Engineer: Which surface does this nanobody cover on its target, an archaeal transcriptional regulator?

Target: MSPKTNNEMVFFQLLADKYSRAIMARTSVKECSALQLSRELNIPSTTVYRKLKILEDAELIQTVKTLIDHAGNEEKYYRCIIREVTVKFKEDGFLVSVKKLDYKDKFVILWKRLSKPEG

Starting nanobody: QVQLQESGGGLVQAGGSLRLSCAASGNIPRNNVMGWYRQAPGKERELVAGIISDGYPLYADSVKGRFTISRDNAKNTVYLQMNSLKPEDTAVYYCAVIDLSGPDFLNADIYWGQGTQVTVSS

Computed backbone of the complex, before any changes:
Amino acid sequence: MSPKTNNEMVFFQLLADKYSRAIMARTSVKECSALQLSRELNIPSTTVYRKLKILEDAELIQTVKTLIDHAGNEEKYYRCIIREVTVKFKEDGFLVSVKKLDYKDKFVILWKRLSKPEG
Amino acid sequence: QVQLQESGGGLVQAGGSLRLSCAASGNIPRNNVMGWYRQAPGKERELVAGIISDGYPLYADSVKGRFTISRDNAKNTVYLQMNSLKPEDTAVYYCAVIDLSGPDFLNADIYWGQGTQVTVSS
Repeated sequence: MSPKTNNEMVFFQLLADKYSRAIMARTSVKECSALQLSRELNIPSTTVYRKLKILEDAELIQTVKTLIDHAGNEEKYYRCIIREVTVKFKEDGFLVSVKKLDYKDKFVILWKRLSKPEG
Repeated sequence: QVQLQESGGGLVQAGGSLRLSCAASGNIPRNNVMGWYRQAPGKERELVAGIISDGYPLYADSVKGRFTISRDNAKNTVYLQMNSLKPEDTAVYYCAVIDLSGPDFLNADIYWGQGTQVTVSS
């Protein structure tokens, strides 16, 4: 689904942002919490929480599990749900196309998680 | 609630074949995986095969080429055709339905059948 004009500006701003790209890249290979992302990517935790909200509101990442931490707080784990982003420049200007994970992609990801010792 | 009714287990000689069936009923999730696990005595339950509604299957390496999973969406039934059976395939086979419909799909609920015994004699 292509975004509207305002949504295209949000997508371009997120793709231009190094922290947002790093979060998307890391969460494309494994689900991560905000604290894991802050530690592993060396990004301040307040920045990570803000970027995660923007990315989730833009439907580029999704909460895929929630655990309870030692303090009794919910700890959300995120995964990038984008398979592909394509930007085309043509006579009509820029066109942004986004392909999200589908049912089959989710099955493959889950299968790997459930089969993990054997891969 | 999802209810699972398995059938088709039994005793078979090595090299033989069996076909397992599992009918699902109740409130079945729209986006689901139907599949089979097995548990041999003294071992952990292991994933054998799974299949989604468009017919795309995945298999454990130990059964590839010998087992074929299929499903009939109209009957909410999954089948496991087990060929070239070996004594190592001896286990209780469990039908499973896994819910992929929620946002937390890696925390997916798994609904289990009661299990059916498959015994492969040498």

Analyst: It covers a helix running from target Tyr103 through Phe107 and Trp111 to Leu114, plus a strand around target Val64. Numbering is sequential along each chain, not an antibody scheme. All structures and binding outcomes here are computed predictions, not measurements. Each variant is compared with the parent sequence, the best design so far, and its replacements carry forward only if it improves on that.

Engineer: What do Ile98→Ser, Pro103→Lys and Asp104→Ser do in the binder's CDR3?

Analyst: Predicted binding is sharply reduced. In the parent sequence, Ile98 grazes the target helix, while Pro103 and Asp104 lie by target Val64. The variant cannot be placed reliably, so contacts cannot identify the cause.

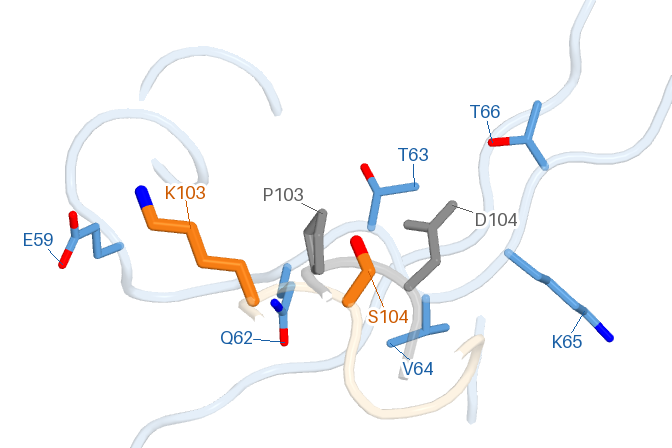
Asp104→Ser and Pro103→Lys near target Gln62 to Thr66, with old side chains gray, new ones orange and target residues blue. Dashes in these pictures mark polar contacts in a single prediction; the text counts only contacts that most of the models share.

Engineer: What about Asn31→Val in CDR1, with Ser53→Gln and Leu58→Phe in CDR2?

Analyst: The predicted effect is strongly negative, with no dependable binding arrangement. Binder Asn31 and Ser53 originally engage target Tyr103, and Leu58 rests against target Phe107, Val108 and Trp111. Disturbing either patch could be responsible.

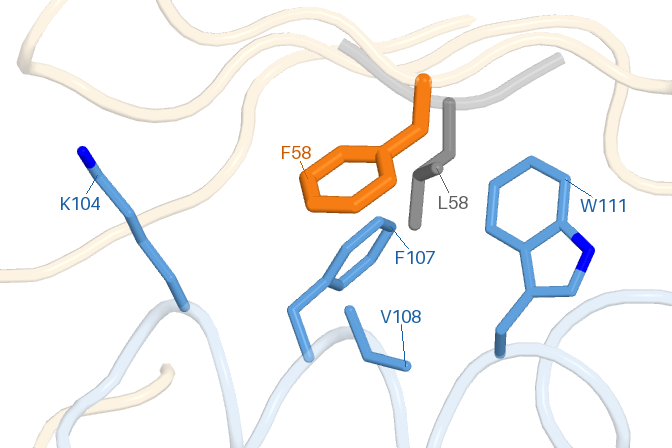
Leu58→Phe beside target Phe107, Val108 and Trp111.

Engineer: And Leu58→Asn alone?

Analyst: Predicted binding is essentially unchanged. Asparagine still meets target Phe107 and Trp111, while binder Tyr56 takes over the contact with target Val108. This position apparently does not require a fully hydrophobic side chain, though the parent sequence keeps leucine.

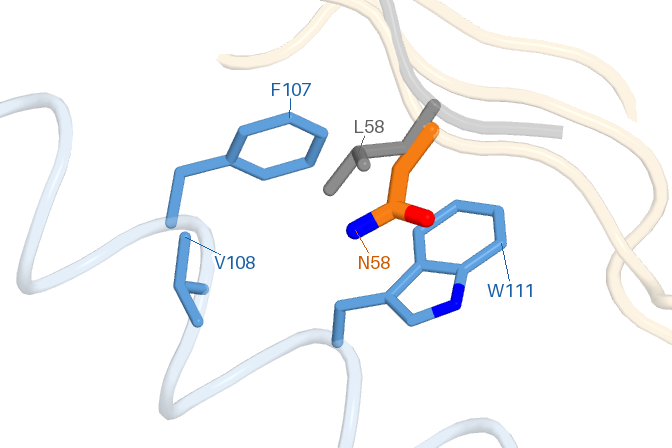
Leu58→Asn beside target Phe107, Val108 and Trp111.

Engineer: How does Pro57→Val in CDR2 fare?

Analyst: Predicted affinity stays about level. Both side chains only brush target Phe107, and proline's rigid ring seems dispensable here.

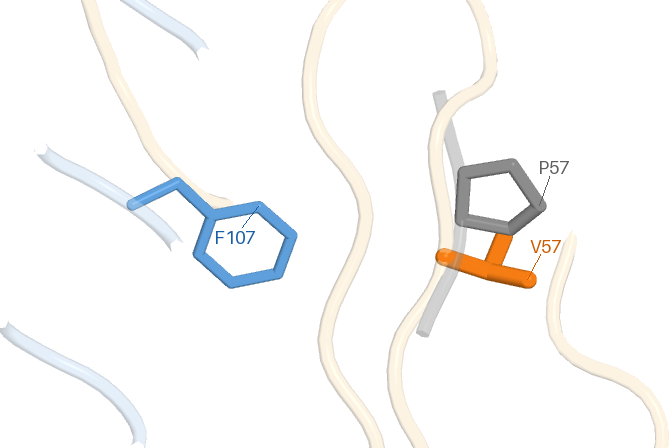
Pro57→Val near target Phe107.

Engineer: What happens with Asp104→Asn in CDR3?

Analyst: Predicted binding is improved, and this becomes the parent sequence. The residue keeps its contact with target Val64, and binder Asn107 gains a hydrogen bond to the backbone of target Thr66. Exchanging a negative charge for a similarly sized neutral amide may help the loop settle against the strand.

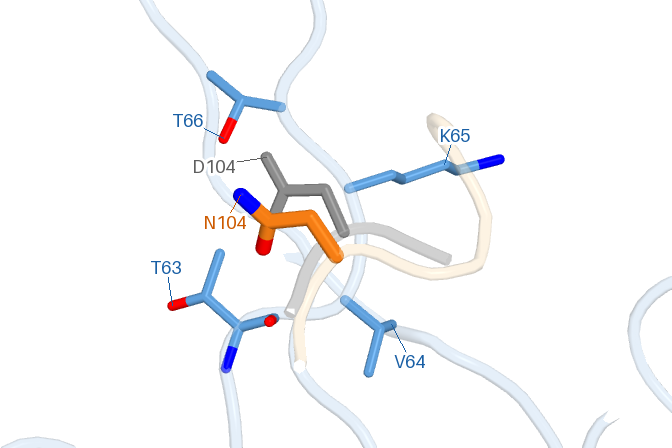
Asp104→Asn beside target Thr63 to Thr66.

Engineer: What of Asn32→Val in CDR1, plus Tyr56→Leu and Leu58→Ile in CDR2?

Analyst: They are predicted to diminish binding greatly, and the complex becomes uncertain. In the parent sequence, Asn32 has a backbone hydrogen bond with target Tyr103, Tyr56 covers target Lys104 and Phe107, and Leu58 lies alongside. Losing the aromatic ring or adding branches near the backbone could spoil that fit.

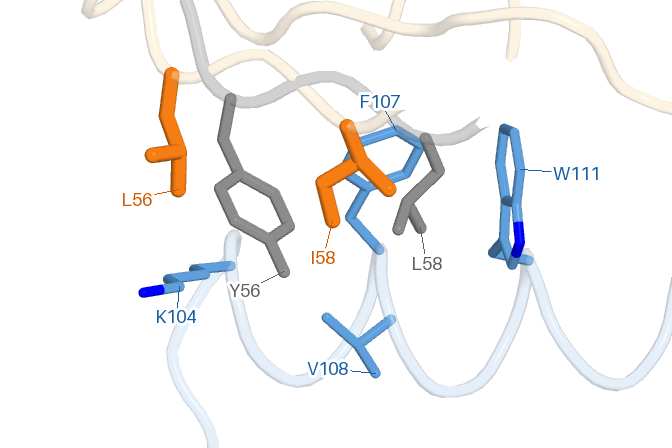
Leu58→Ile and Tyr56→Leu near target Lys104, Phe107, Val108 and Trp111.

Engineer: And Gly50→Tyr in CDR2?

Analyst: Predicted affinity is far lower, with no trustworthy placement. The glycine sits just within reach of target Phe107 and Trp111. Having no side chain, it probably leaves room for those rings, which tyrosine would crowd.

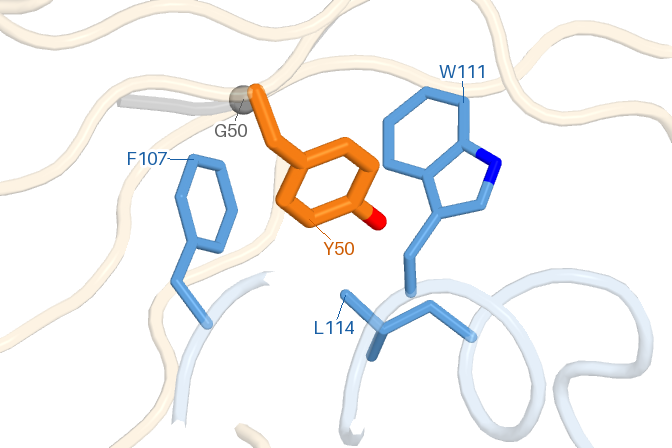
Gly50→Tyr near target Phe107, Trp111 and Leu114.

Engineer: What follows from Pro57→Ala and Leu58→Asn, with Asn107→Gln in CDR3?

Analyst: Predicted binding is about the same, so none is kept. The longer glutamine retains the contact with target Lys65 and the bond to the target Thr66 backbone, and adds packing against Thr66. Binder Ala57 stays peripheral, and Asn58 again cedes target Val108 to binder Tyr56.

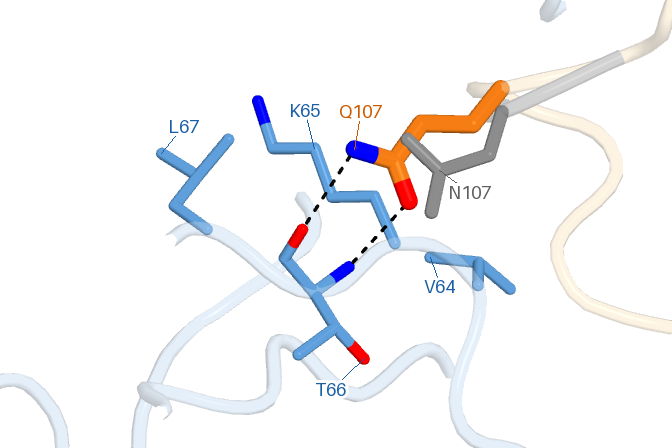
Asn107→Gln beside target Val64 to Leu67.

Engineer: How about Leu58→Gly, with Asn104→Asp and Phe105→Trp in CDR3?

Analyst: The predicted effect is negative. Glycine scarcely reaches the target's aromatic rings, and aspartate has no stable contact. Tryptophan gains target Leu101 but leaves Val64, and binder Leu106 loses its backbone pairing with that valine. The loop appears to loosen from the strand, though no single replacement can be blamed.

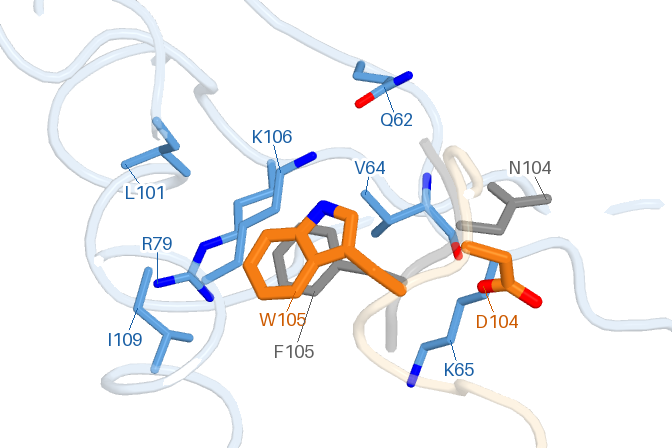
Phe105→Trp and Asn104→Asp near target Val64, Leu101, Lys106 and Ile109.

Engineer: What about one replacement in each CDR: Val33→Thr, Ser53→Asn and Leu100→Thr?

Analyst: Predicted affinity is lower. The threonines form hydrogen bonds to target Trp111 and Tyr103, but Thr100 gives up leucine's contacts with target Lys106, Phe107 and Leu110. Binder position 53 also loses its backbone bond with target Tyr103. The new polar bonds seemingly fail to repay the lost hydrophobic coverage.

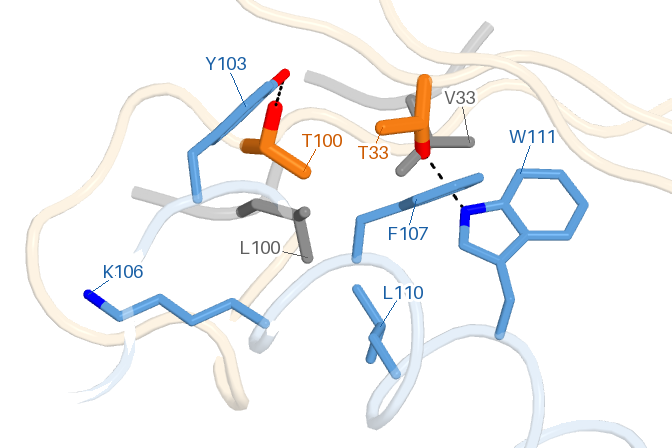
Leu100→Thr and Val33→Thr near target Tyr103, Phe107, Leu110 and Trp111.

Engineer: And Val33→Leu, Ile52→Tyr and Asn104→Tyr, also spread across the CDRs?

Analyst: Predicted binding is greatly reduced. Binder Val33 and Ile52 normally sit against target Phe107, and Asn104 against target Val64. All three grow, so crowding is plausible, but there is no reliable structure to confirm it.

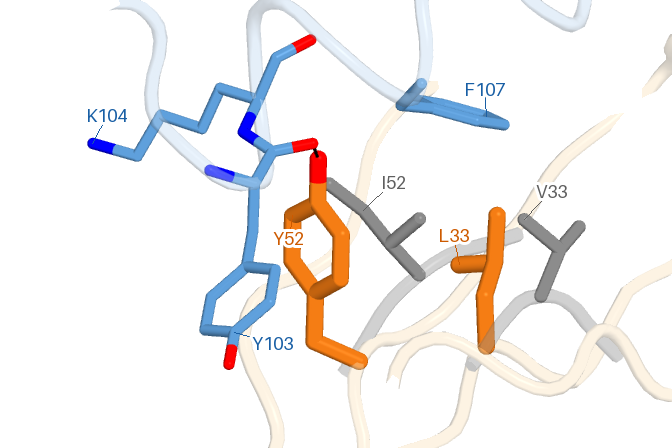
Ile52→Tyr and Val33→Leu near target Tyr103, Lys104 and Phe107.

Engineer: What do Pro103→Arg, Asn104→Ser and Ile110→Val do in CDR3?

Analyst: They are predicted to diminish binding. Arginine and serine make backbone hydrogen bonds with target Gln62 and Lys106, respectively, while valine loses a faint contact with target Leu114. Elsewhere, binder Asn32, Leu100 and Phe105 each lose an interaction with the helix, suggesting a shifted fit.

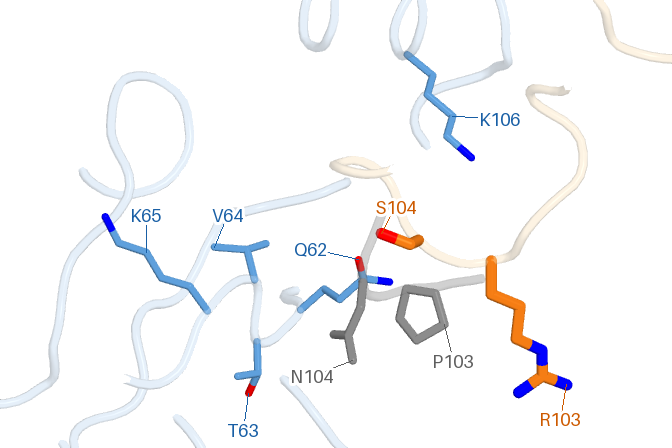
Asn104→Ser and Pro103→Arg near target Gln62, Val64 and Lys106.

Engineer: What comes of Leu58→Asn, Leu100→Met and Phe105→Trp together?

Analyst: Predicted affinity is higher, and all three enter the parent sequence. Flexible methionine preserves leucine's contacts with target Tyr103, Lys106, Phe107 and Leu110. Tryptophan keeps phenylalanine's contacts, adding a hydrogen bond to target Gln62 and backbone pairing with target Val64. Binder Asn104 also bonds to target Thr66. Since Asn58 is neutral alone, the CDR3 pair is the likelier source, but tryptophan also appears in an unfavorable variant, so its setting may matter.

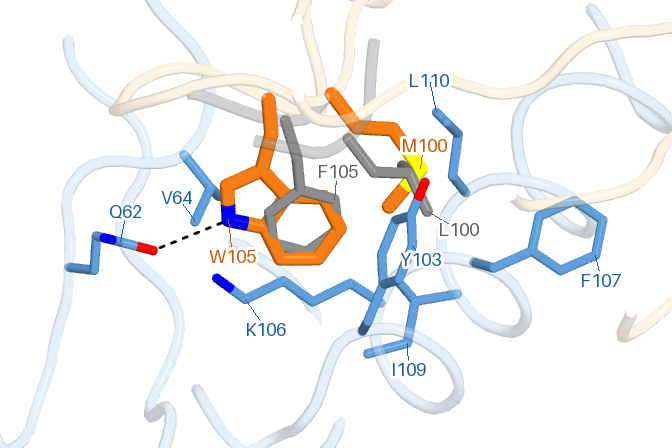
Phe105→Trp and Leu100→Met near target Gln62, Val64, Tyr103, Phe107 and Ile109.

Engineer: How about Asn32→Thr, with Ile52→Gln and Tyr59→Phe in CDR2?

Analyst: The predicted effect is very negative, leaving the binder's position unresolved. Ile52 ordinarily gives target Tyr103 and Phe107 a nonpolar surface, which glutamine may supply poorly. However, binder Asn32, bonded to target Tyr103, and Tyr59, at the edge of target Trp111, change too.

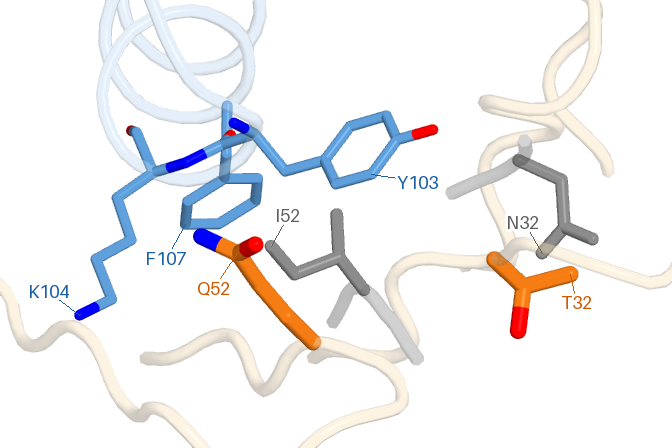
Ile52→Gln and Asn32→Thr near target Tyr103, Lys104 and Phe107.

Engineer: And Asn31→Ile, Asn58→Tyr and Trp105→Tyr?

Analyst: Predicted affinity is much lower, and no credible complex emerges. Tyrosine may not reproduce tryptophan's bridge between the target's strand and helix. This variant also resembles an earlier one in putting a hydrophobic residue at binder position 31, by target Tyr103, and a ring at 58, by target Trp111. Either could contribute.

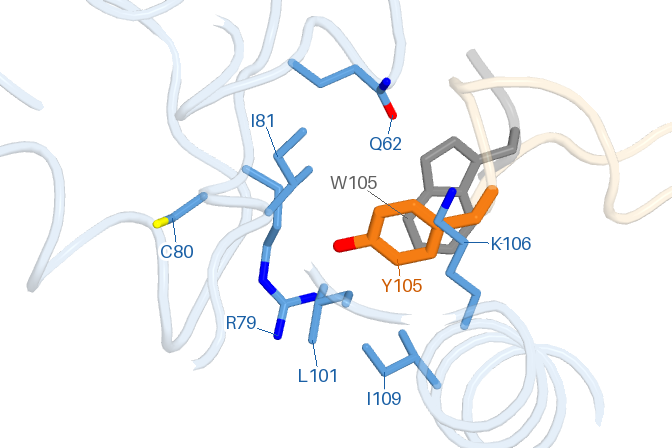
Trp105→Tyr near target Gln62, Arg79, Leu101, Lys106 and Ile109.

Engineer: What does Ile98→Thr do alone in CDR3?

Analyst: Predicted binding is reduced. Both residues touch target Leu114, but the smaller, more polar threonine is probably a poorer partner for leucine. Binder Asp54 also loses target Tyr103, and new hydrogen bonds from binder Tyr37 and Leu106 apparently do not compensate.

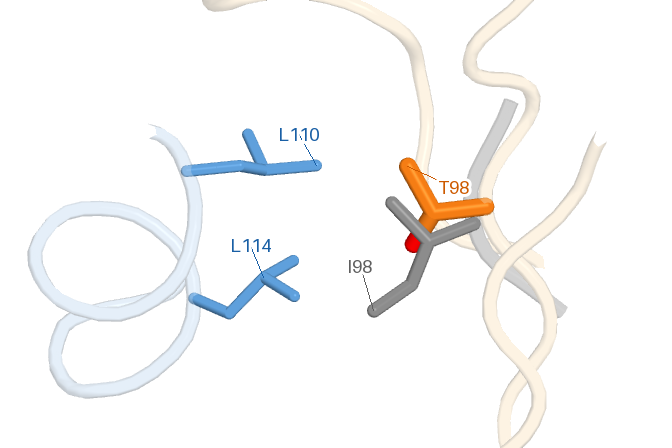
Ile98→Thr beside target Leu110 and Leu114.

Engineer: What about Asp54→Ser, Pro57→Lys and Tyr59→Phe in CDR2?

Analyst: Predicted binding is practically unchanged, so the parent sequence stands. Serine drops the contact with target Tyr103, while the other two positions still only skim target Phe107 and Trp111. They look like a tolerant rim of the interface.

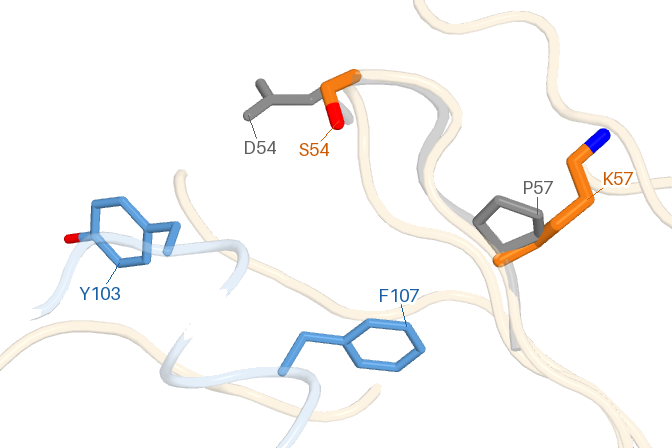
Asp54→Ser and Pro57→Lys near target Tyr103 and Phe107.

Engineer: And Arg30→Ser in CDR1, with Asn104→Met and Asn107→Gln?

Analyst: These are predicted to boost binding, and all are kept. Methionine trades asparagine's hydrogen bonds to target Thr66 for packing along target Thr63 to Thr66, where its long, flexible chain seems to fit. Glutamine retains the previous contacts and adds backbone pairing with target Val64, while binder Trp105 gains target Arg79 and Leu101. Neither residue at binder position 30 contacts the target steadily, but the individual contributions remain unseparated.

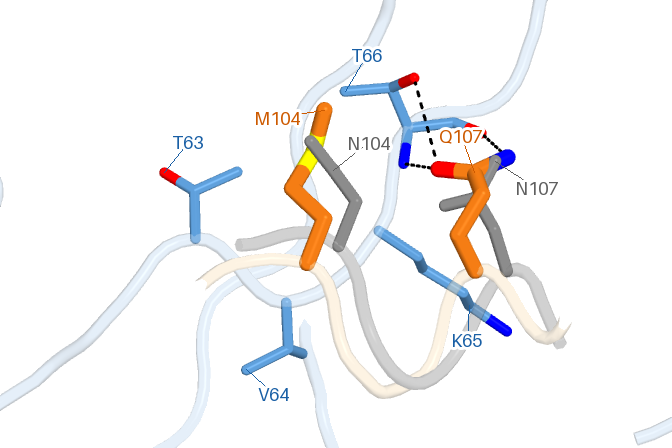
Asn104→Met and Asn107→Gln along target Thr63 to Thr66.

Engineer: Which design is best overall?

Analyst: That variant, with a confidently modelled interface and predicted binding far better than at the start. It carries Arg30→Ser, Leu58→Asn, Leu100→Met, Asp104→Met, Phe105→Trp and Asn107→Gln.

Final nanobody: QVQLQESGGGLVQAGGSLRLSCAASGNIPSNNVMGWYRQAPGKERELVAGIISDGYPNYADSVKGRFTISRDNAKNTVYLQMNSLKPEDTAVYYCAVIDMSGPMWLQADIYWGQGTQVTVSS

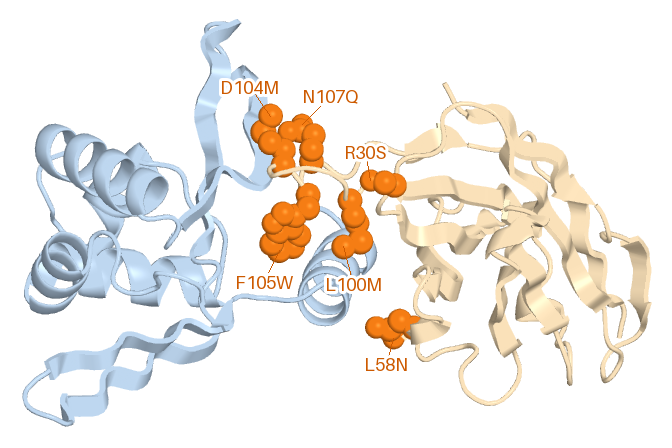
The whole final complex, with the target pale blue, the binder pale orange and side chains that differ from the start as orange spheres.

Engineer: So what does this target want from a binder?

Analyst: Along the target helix, the predictions favor largely nonpolar coverage from binder Val33, Leu47, Ile52, Tyr56, Ile98 and Met100, with Asn32 and Ser53 hydrogen bonding to target Tyr103. Along the strand, they favor a closely paired CDR3: uncharged Met104, a large aromatic Trp105 reaching across to the helix, hydrophobic Leu106, and an amide at 107 bonding to the target backbone. Much of that support comes from combined replacements.

Binder position 57 is tolerant, and 58 accepts leucine or asparagine. Single replacements argue against bulk at Gly50, a small polar residue at 98 and aspartate at 104. With less certainty, the predictions also disfavor rings at 58, larger or more polar residues at 33 and 52, and trading broad packing at 100 for a hydrogen bond.